# Editing a nanobody against a DUF1905 protein

The starting design was a nanobody set against a DUF1905 domain-containing protein from an Actinomycetes bacterium.

Target: MDFSFSGEIWIFAGGGSWYFITLPHDLADEIQARSAGQTRGFGSIRVQAQIGTTTWSTSLFRDKKSASYILPLKKEVRLSQKLKAGQSVKVKFSLTEL

Starting binder: EVKLVESGGGLVQPGGSLRLSCAASGSISDLLAMGWYRQTPGKQRDLVADIKSWNQLNYGDSVKGRFTISRDNTKNTVYLQMNSLKPEDTAVYYCYGHDLSIRDYWGQGTQVTVSS

Folding the sequences together gives this model.
Amino acid sequence: MDFSFSGEIWIFAGGGSWYFITLPHDLADEIQARSAGQTRGFGSIRVQAQIGTTTWSTSLFRDKKSASYILPLKKEVRLSQKLKAGQSVKVKFSLTEL
Amino acid sequence: EVKLVESGGGLVQPGGSLRLSCAASGSISDLLAMGWYRQTPGKQRDLVADIKSWNQLNYGDSVKGRFTISRDNTKNTVYLQMNSLKPEDTAVYYCYGHDLSIRDYWGQGTQVTVSS
Repeated sequence: MDFSFSGEIWIFAGGGSWYFITLPHDLADEIQARSAGQTRGFGSIRVQAQIGTTTWSTSLFRDKKSASYILPLKKEVRLSQKLKAGQSVKVKFSLTEL
Repeated sequence: EVKLVESGGGLVQPGGSLRLSCAASGSISDLLAMGWYRQTPGKQRDLVADIKSWNQLNYGDSVKGRFTISRDNTKNTVYLQMNSLKPEDTAVYYCYGHDLSIRDYWGQGTQVTVSS
């Protein structure tokens, strides 16, 4: 995995529960530079992500409010690693479609 | 597993308005983003507008200030209000969706024609 960071899991509760982790700004700037001109629909960047022993395919999304990227945590990953909102977790990832 | 159905296209004069609808059905609980792309013959699909599950909105530069995207979560439907239409807005408009497993979904497309 090319990249690693730790972040706090947060929830957006509008219409359902959506779980995210926000990238640190210095890492977000590096990702933006590396992906310039290569983003897919909705400004997303495809990644292979890892938390603990669980690896999955997902996307980073540009988040205007934080001026960074956010990583969504789908239910099966949260159940596998027993992830909860407010928890700080180490995330590893690699860009997959540059 | 996700089905997207557009409606509301048609013929309109310059300066007019149309409202497009896209109803989503099926396994929609992981549908993180919905929006609209448009395509003219011989060109790639261009982003028109999208709305994310955390209510963030994005617009293509050529439609900012004229088009508004919105969502009704009780109907799982996304709307595109298109005002001040110009001939260059003529295209096939496609509903688009993206889920948490990086699957992309496309509707069948609806024609919008802006012409005198």

The binder's CDR1 laid L32 against target W18, F61 and P72, while CDR2 nested W54 among neighbouring hydrophobic residues. CDR3 reached the target's basic R46 and K74, and several binder side chains surrounded target F42. Numbering is sequential along each chain, rather than by antibody convention. All structures and binding changes were computed by a model, not measured.

## Round 1: A33P+Y96F

Binder A33 (CDR1) and Y96 (CDR3) both touched target F42. With A33P+Y96F, the predicted grip worsened. P33 added target F61 and F96 added G41, but binder L32 lost its hydrophobic contacts, perhaps because proline reshaped CDR1. The start remained the parent sequence, the best design so far.

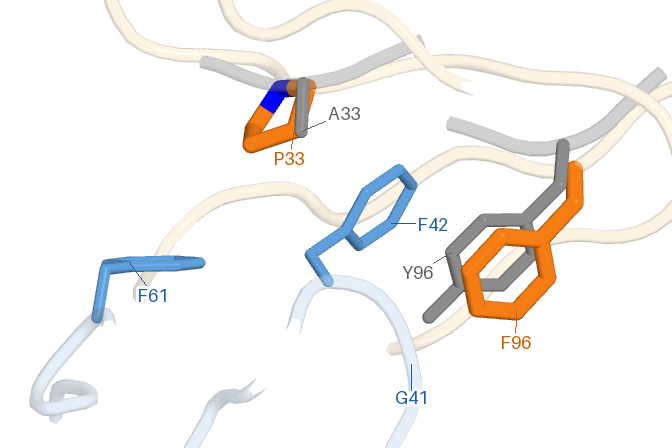
A33P+Y96F beside target G41, F42 and F61, with old side chains gray, new ones orange and target residues blue. These views use one predicted model apiece and draw its polar contacts as dashes; the text counts only contacts that most of the models share.

## Round 2: M34I+I102L

Binder M34 (CDR1) grazed target F42, and I102 (CDR3) lay against R46, S57 and T58. After M34I+I102L, the modelled hold was about as tight as before. Both conservative replacements preserved their contacts, plausibly explaining the tie. Neither was kept.

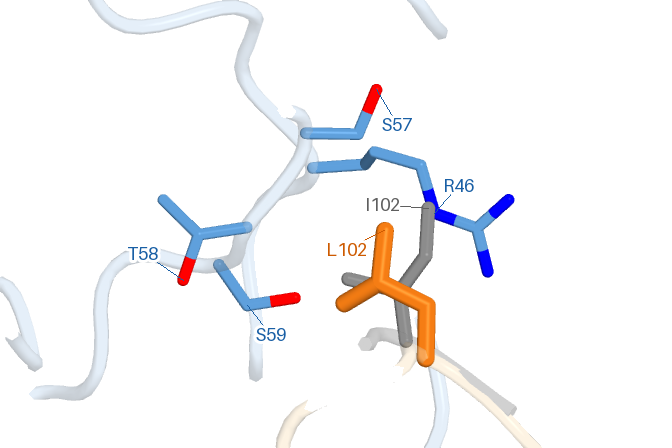
I102L beside target R46, S57, T58 and S59.

## Round 3: Q56Y+I102Y

Binder Q56 (CDR2) hydrogen-bonded to the target backbone at R62 and K64, while I102 occupied the patch around target R46. Q56Y+I102Y was tried, and computed binding dropped steeply. No reliable placement emerged, so the contacts could not show whether either bulky ring was responsible.

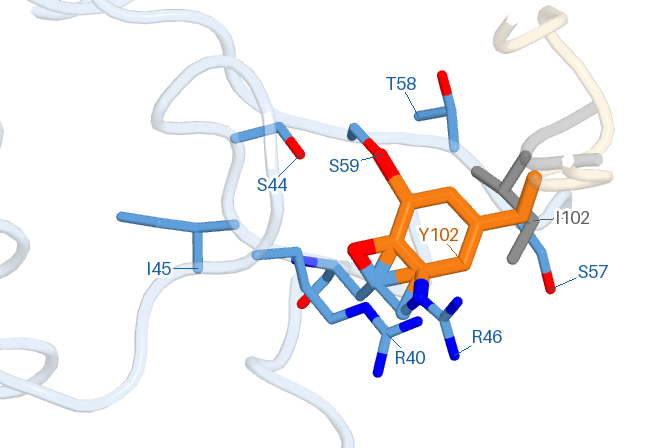
I102Y near target R46, S57, T58 and S59.

## Round 4: L100R+I102V

In CDR3, L100 touched target W18, P72 and K74, and I102 the R46 patch. The pair L100R+I102V greatly worsened predicted binding. The pose was uncertain; repulsion between arginine and target K74 was one possible cause, and valine's shorter reach another.

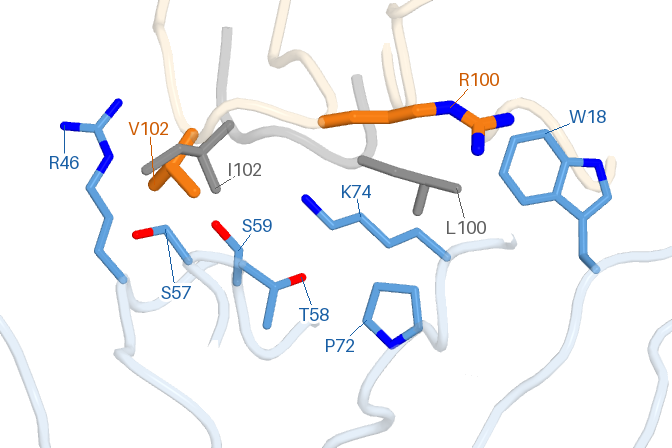
L100R+I102V near target W18, R46, T58 and K74.

## Round 5: K52Q+L100E

Binder K52 (CDR2) touched target F42 and F61 and hydrogen-bonded to the F42 backbone; L100 lay beside target K74. The outcome of K52Q+L100E was a predicted gain in binding, making this the parent sequence. Q52 made only glancing contacts, and binder Y37 also lost its hydrogen bond to F42. E100 retained target W18 and K74, so a negative charge near the lysine may have outweighed those losses, though neither edit was tested alone.

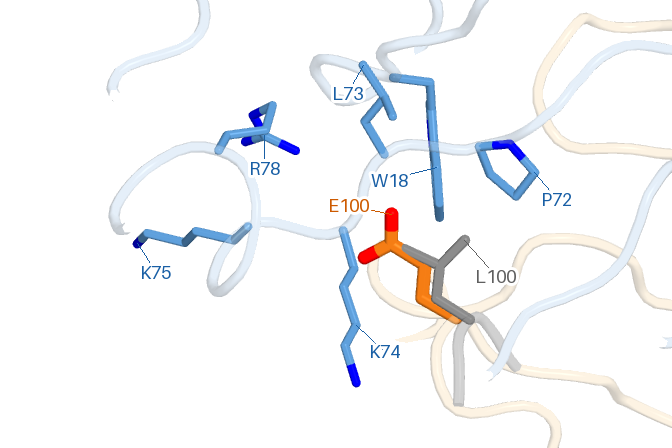
L100E near target W18, P72, K74 and K75.

## Round 6: L31F+L32G

In CDR1, L31 skimmed target W18, while L32 now contacted W18, F20, F61 and P72. With L31F+L32G, the modelled grip became far weaker. F31 remained peripheral, G32 scarcely reached the target, and binder W54 lost its hydrogen bond to target D63. Removing leucine probably left a hydrophobic hollow unfilled.

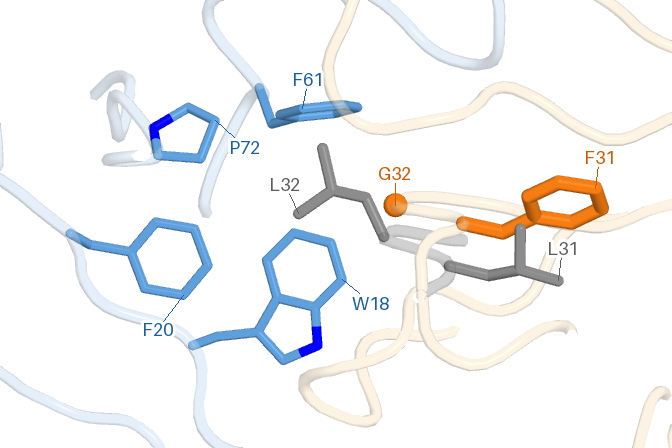
L31F+L32G beside target W18, F20, F61 and P72.

## Round 7: L32M+N58R

Binder L32 filled that hollow, and N58 (CDR2) hydrogen-bonded to target K64. After L32M+N58R, the binder was predicted to hold far more loosely than the parent sequence. M32 kept the same partners, while R58 traded target K64 for F42. Methionine's greater flexibility or the lost K64 bond may have been costly.

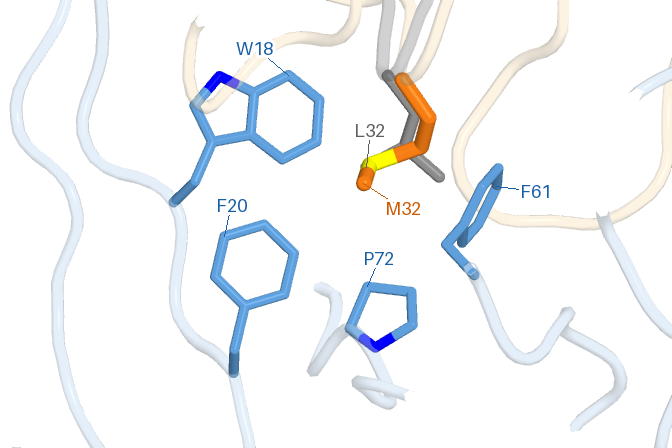
L32M among target W18, F20, F61 and P72.

## Round 8: E100D+I102L

In CDR3, E100 touched target W18 and K74; I102 touched target R46 and T58, with a backbone hydrogen bond to R46. E100D+I102L was tried, and binding rose in the model, so both edits were carried forward. D100 kept its partners, and L102 gained target S57 but lacked that backbone bond. New hydrogen bonds joined binder S29 to target W18 and binder S101 to target K74. Since I102L had appeared neutral alongside M34I, the shorter acid may have seated the loop better.

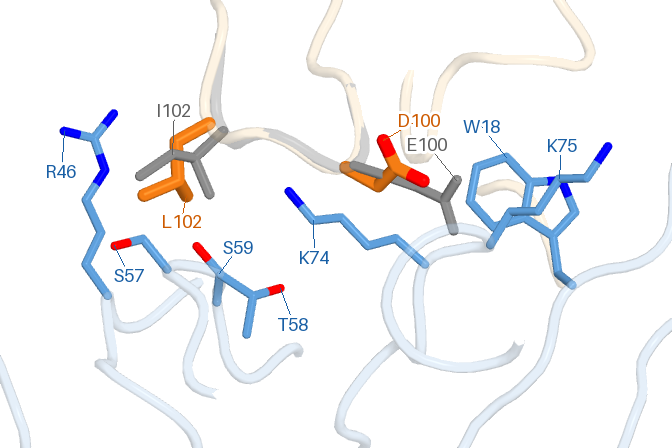
E100D+I102L near target W18, R46, S57 and K74.

## Round 9: Q56D+L57W

In CDR2, Q56 bonded to the target backbone at R62 and K64, and the backbone of L57 bonded to K64. The pair Q56D+L57W sharply worsened expected binding. W57 preserved its bond but added nothing. D56 lost the R62 bond and sat near target D63, suggesting repulsion between the acids.

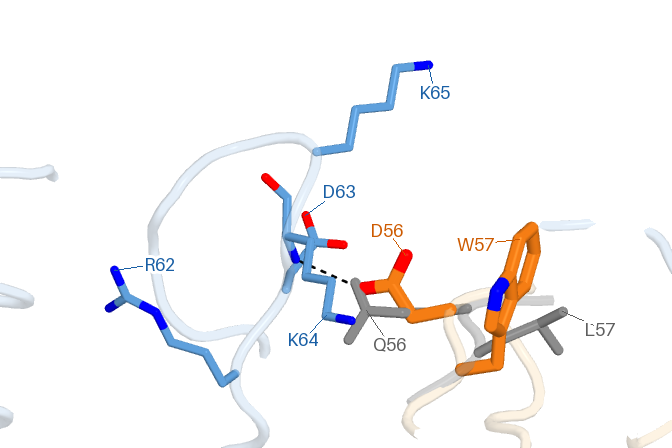
Q56D+L57W beside target R62, D63, K64 and K65.

## Round 10: D50N+W54E

In CDR2, D50 touched target F42, while W54 contacted target F12, F20, F61 and I70 and hydrogen-bonded to D63. The outcome of D50N+W54E was a large predicted loss of binding. No dependable pose was found, but glutamate probably suited a greasy pocket edged by an acid poorly.

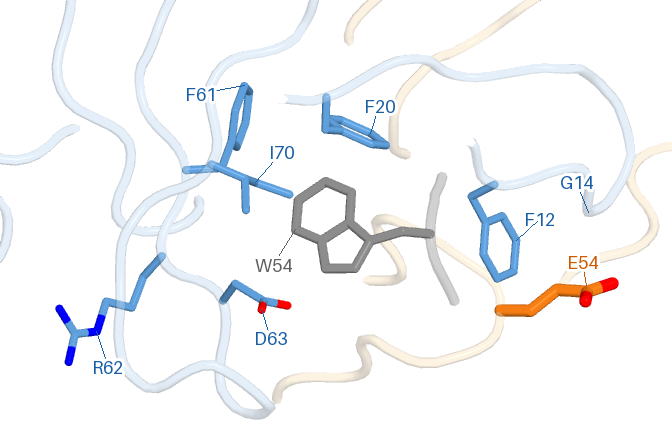
W54E, laid onto the parent sequence's pose, among target F12, F20, F61, D63 and I70.

## Round 11: D100Y+S101E

In CDR3, D100 touched target W18 and K74, and S101 hydrogen-bonded to that lysine. With D100Y+S101E, the computed grip was much poorer. Y100 added target P72, but E101 found no stable partner and binder S29 lost its bond to W18. Extra packing apparently could not replace well-placed polar groups near K74.

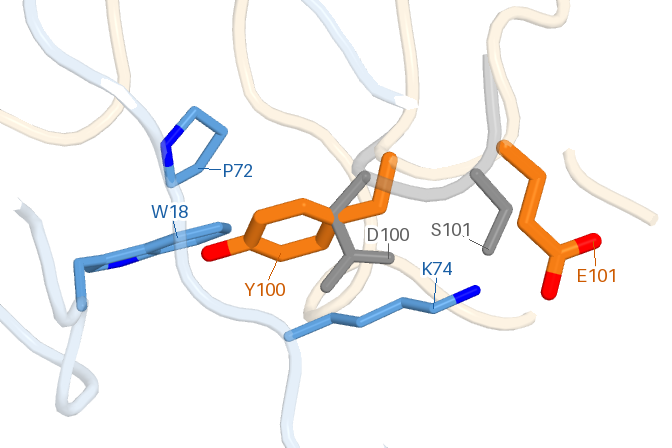
D100Y+S101E beside target W18, P72 and K74.

## Round 12: W54M+Y96F

Binder W54 occupied the aromatic pocket, and Y96 touched target F42. After W54M+Y96F, the predicted hold was far looser than that of the parent sequence. The model could not place this variant confidently. Methionine lacks tryptophan's broad ring and hydrogen-bond donor, a plausible cause, although Y96F had also featured in an earlier loss.

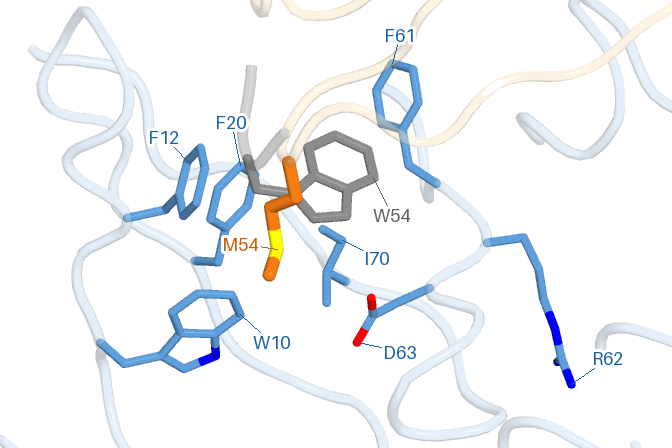
W54M near target F12, F20, F61, D63 and I70.

## Round 13: D50N+D100P

Binder D50 rested on target F42, and binder D100 on target W18 and K74. D50N+D100P was tried, and modelled binding fell sharply. N50 retained F42, but P100 lost K74 and binder S29 lost its W18 bond. Removing the charge or stiffening CDR3 may have hurt, though D50N could have contributed.

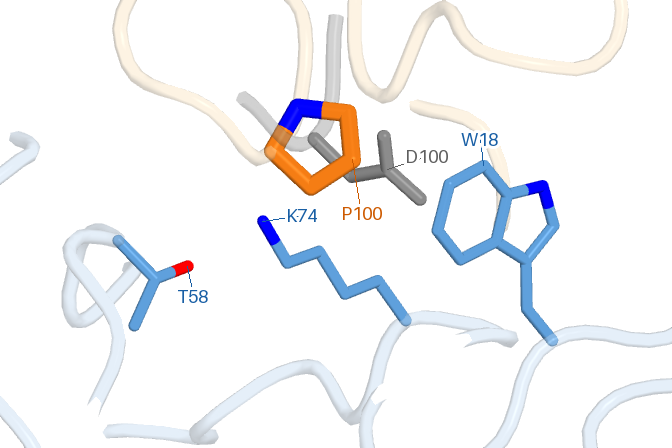
D100P near target W18, T58 and K74.

## Round 14: S29T+H98S

Binder S29 (CDR1) hydrogen-bonded to target G15 and W18, and H98 (CDR3) touched target F42. The pair S29T+H98S worsened predicted binding. T29 merely brushed its partners, S98 made no lasting contact, and binder S101 released target K74. These losses seemingly outweighed a new salt bridge from binder D104 to target R40.

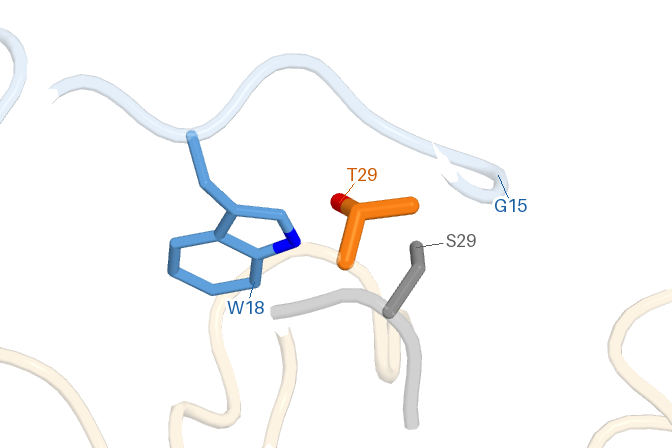
S29T beside target G15 and W18.

## Round 15: L31V+S53T

Binder L31 (CDR1) grazed target W18, and S53 (CDR2) pressed against it. The outcome of L31V+S53T was a large loss in computed binding. V31 stayed marginal and T53 gained a hydrogen bond to W18, yet binder S29 and D100 lost their W18 interactions. Threonine's extra methyl may have disturbed the fit around that ring.

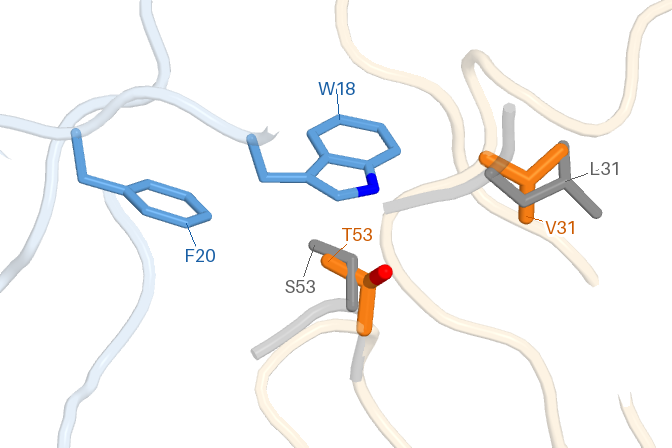
L31V+S53T near target W18 and F20.

## Round 16: A33V+S101D

Binder A33 (CDR1) touched target F42, and S101 (CDR3) hydrogen-bonded to target K74. With A33V+S101D, the predicted grip became far stronger, and both edits were kept. V33 shifted to target F61, while D101 formed a salt bridge with K74 despite lying near target E76. Hydrophobic packing and charge pairing may both have helped; their shares were not separated.

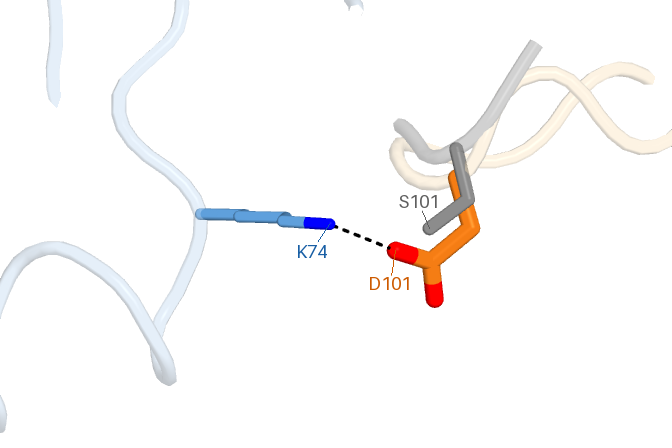
S101D beside target K74.

## The resulting design

The best design came from round 16 and differed from the start by A33V+K52Q+L100D+S101D+I102L. Its predicted binding was far better, and its interface was modelled with confidence.

Final binder: EVKLVESGGGLVQPGGSLRLSCAASGSISDLLVMGWYRQTPGKQRDLVADIQSWNQLNYGDSVKGRFTISRDNTKNTVYLQMNSLKPEDTAVYYCYGHDDDLRDYWGQGTQVTVSS

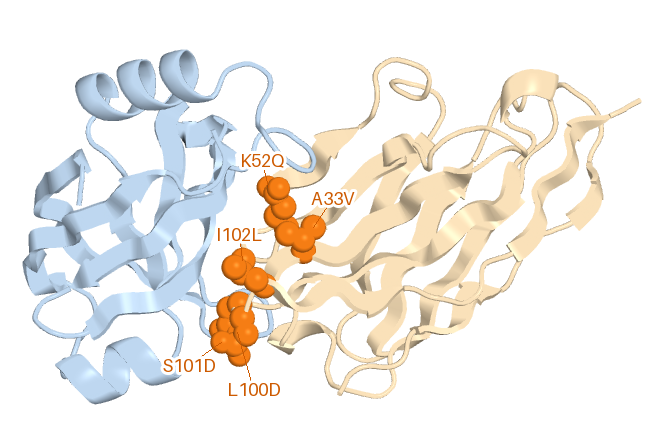
The final complex, with the target pale blue, the binder pale orange and side chains that differ from the start as orange spheres.

## What this target wants

The predictions favored a hydrophobic core with binder L32 and W54 against the target's aromatic face, and V33 beside target F61. Around it, they favored Q56 and N58 hydrogen-bonding to the target's R62–K64 stretch, and small serines at binder 29 and 53 beside target W18. In CDR3, they favored short acids at 100 and 101 near target K74, with leucine or isoleucine at 102.

Because edits came in pairs, the cautions remain inferences. The predictions argued against replacing binder L32 or W54, placing an acid at 56 beside target D63, putting arginine, tyrosine or proline at 100, and crowding target W18 even for an extra hydrogen bond.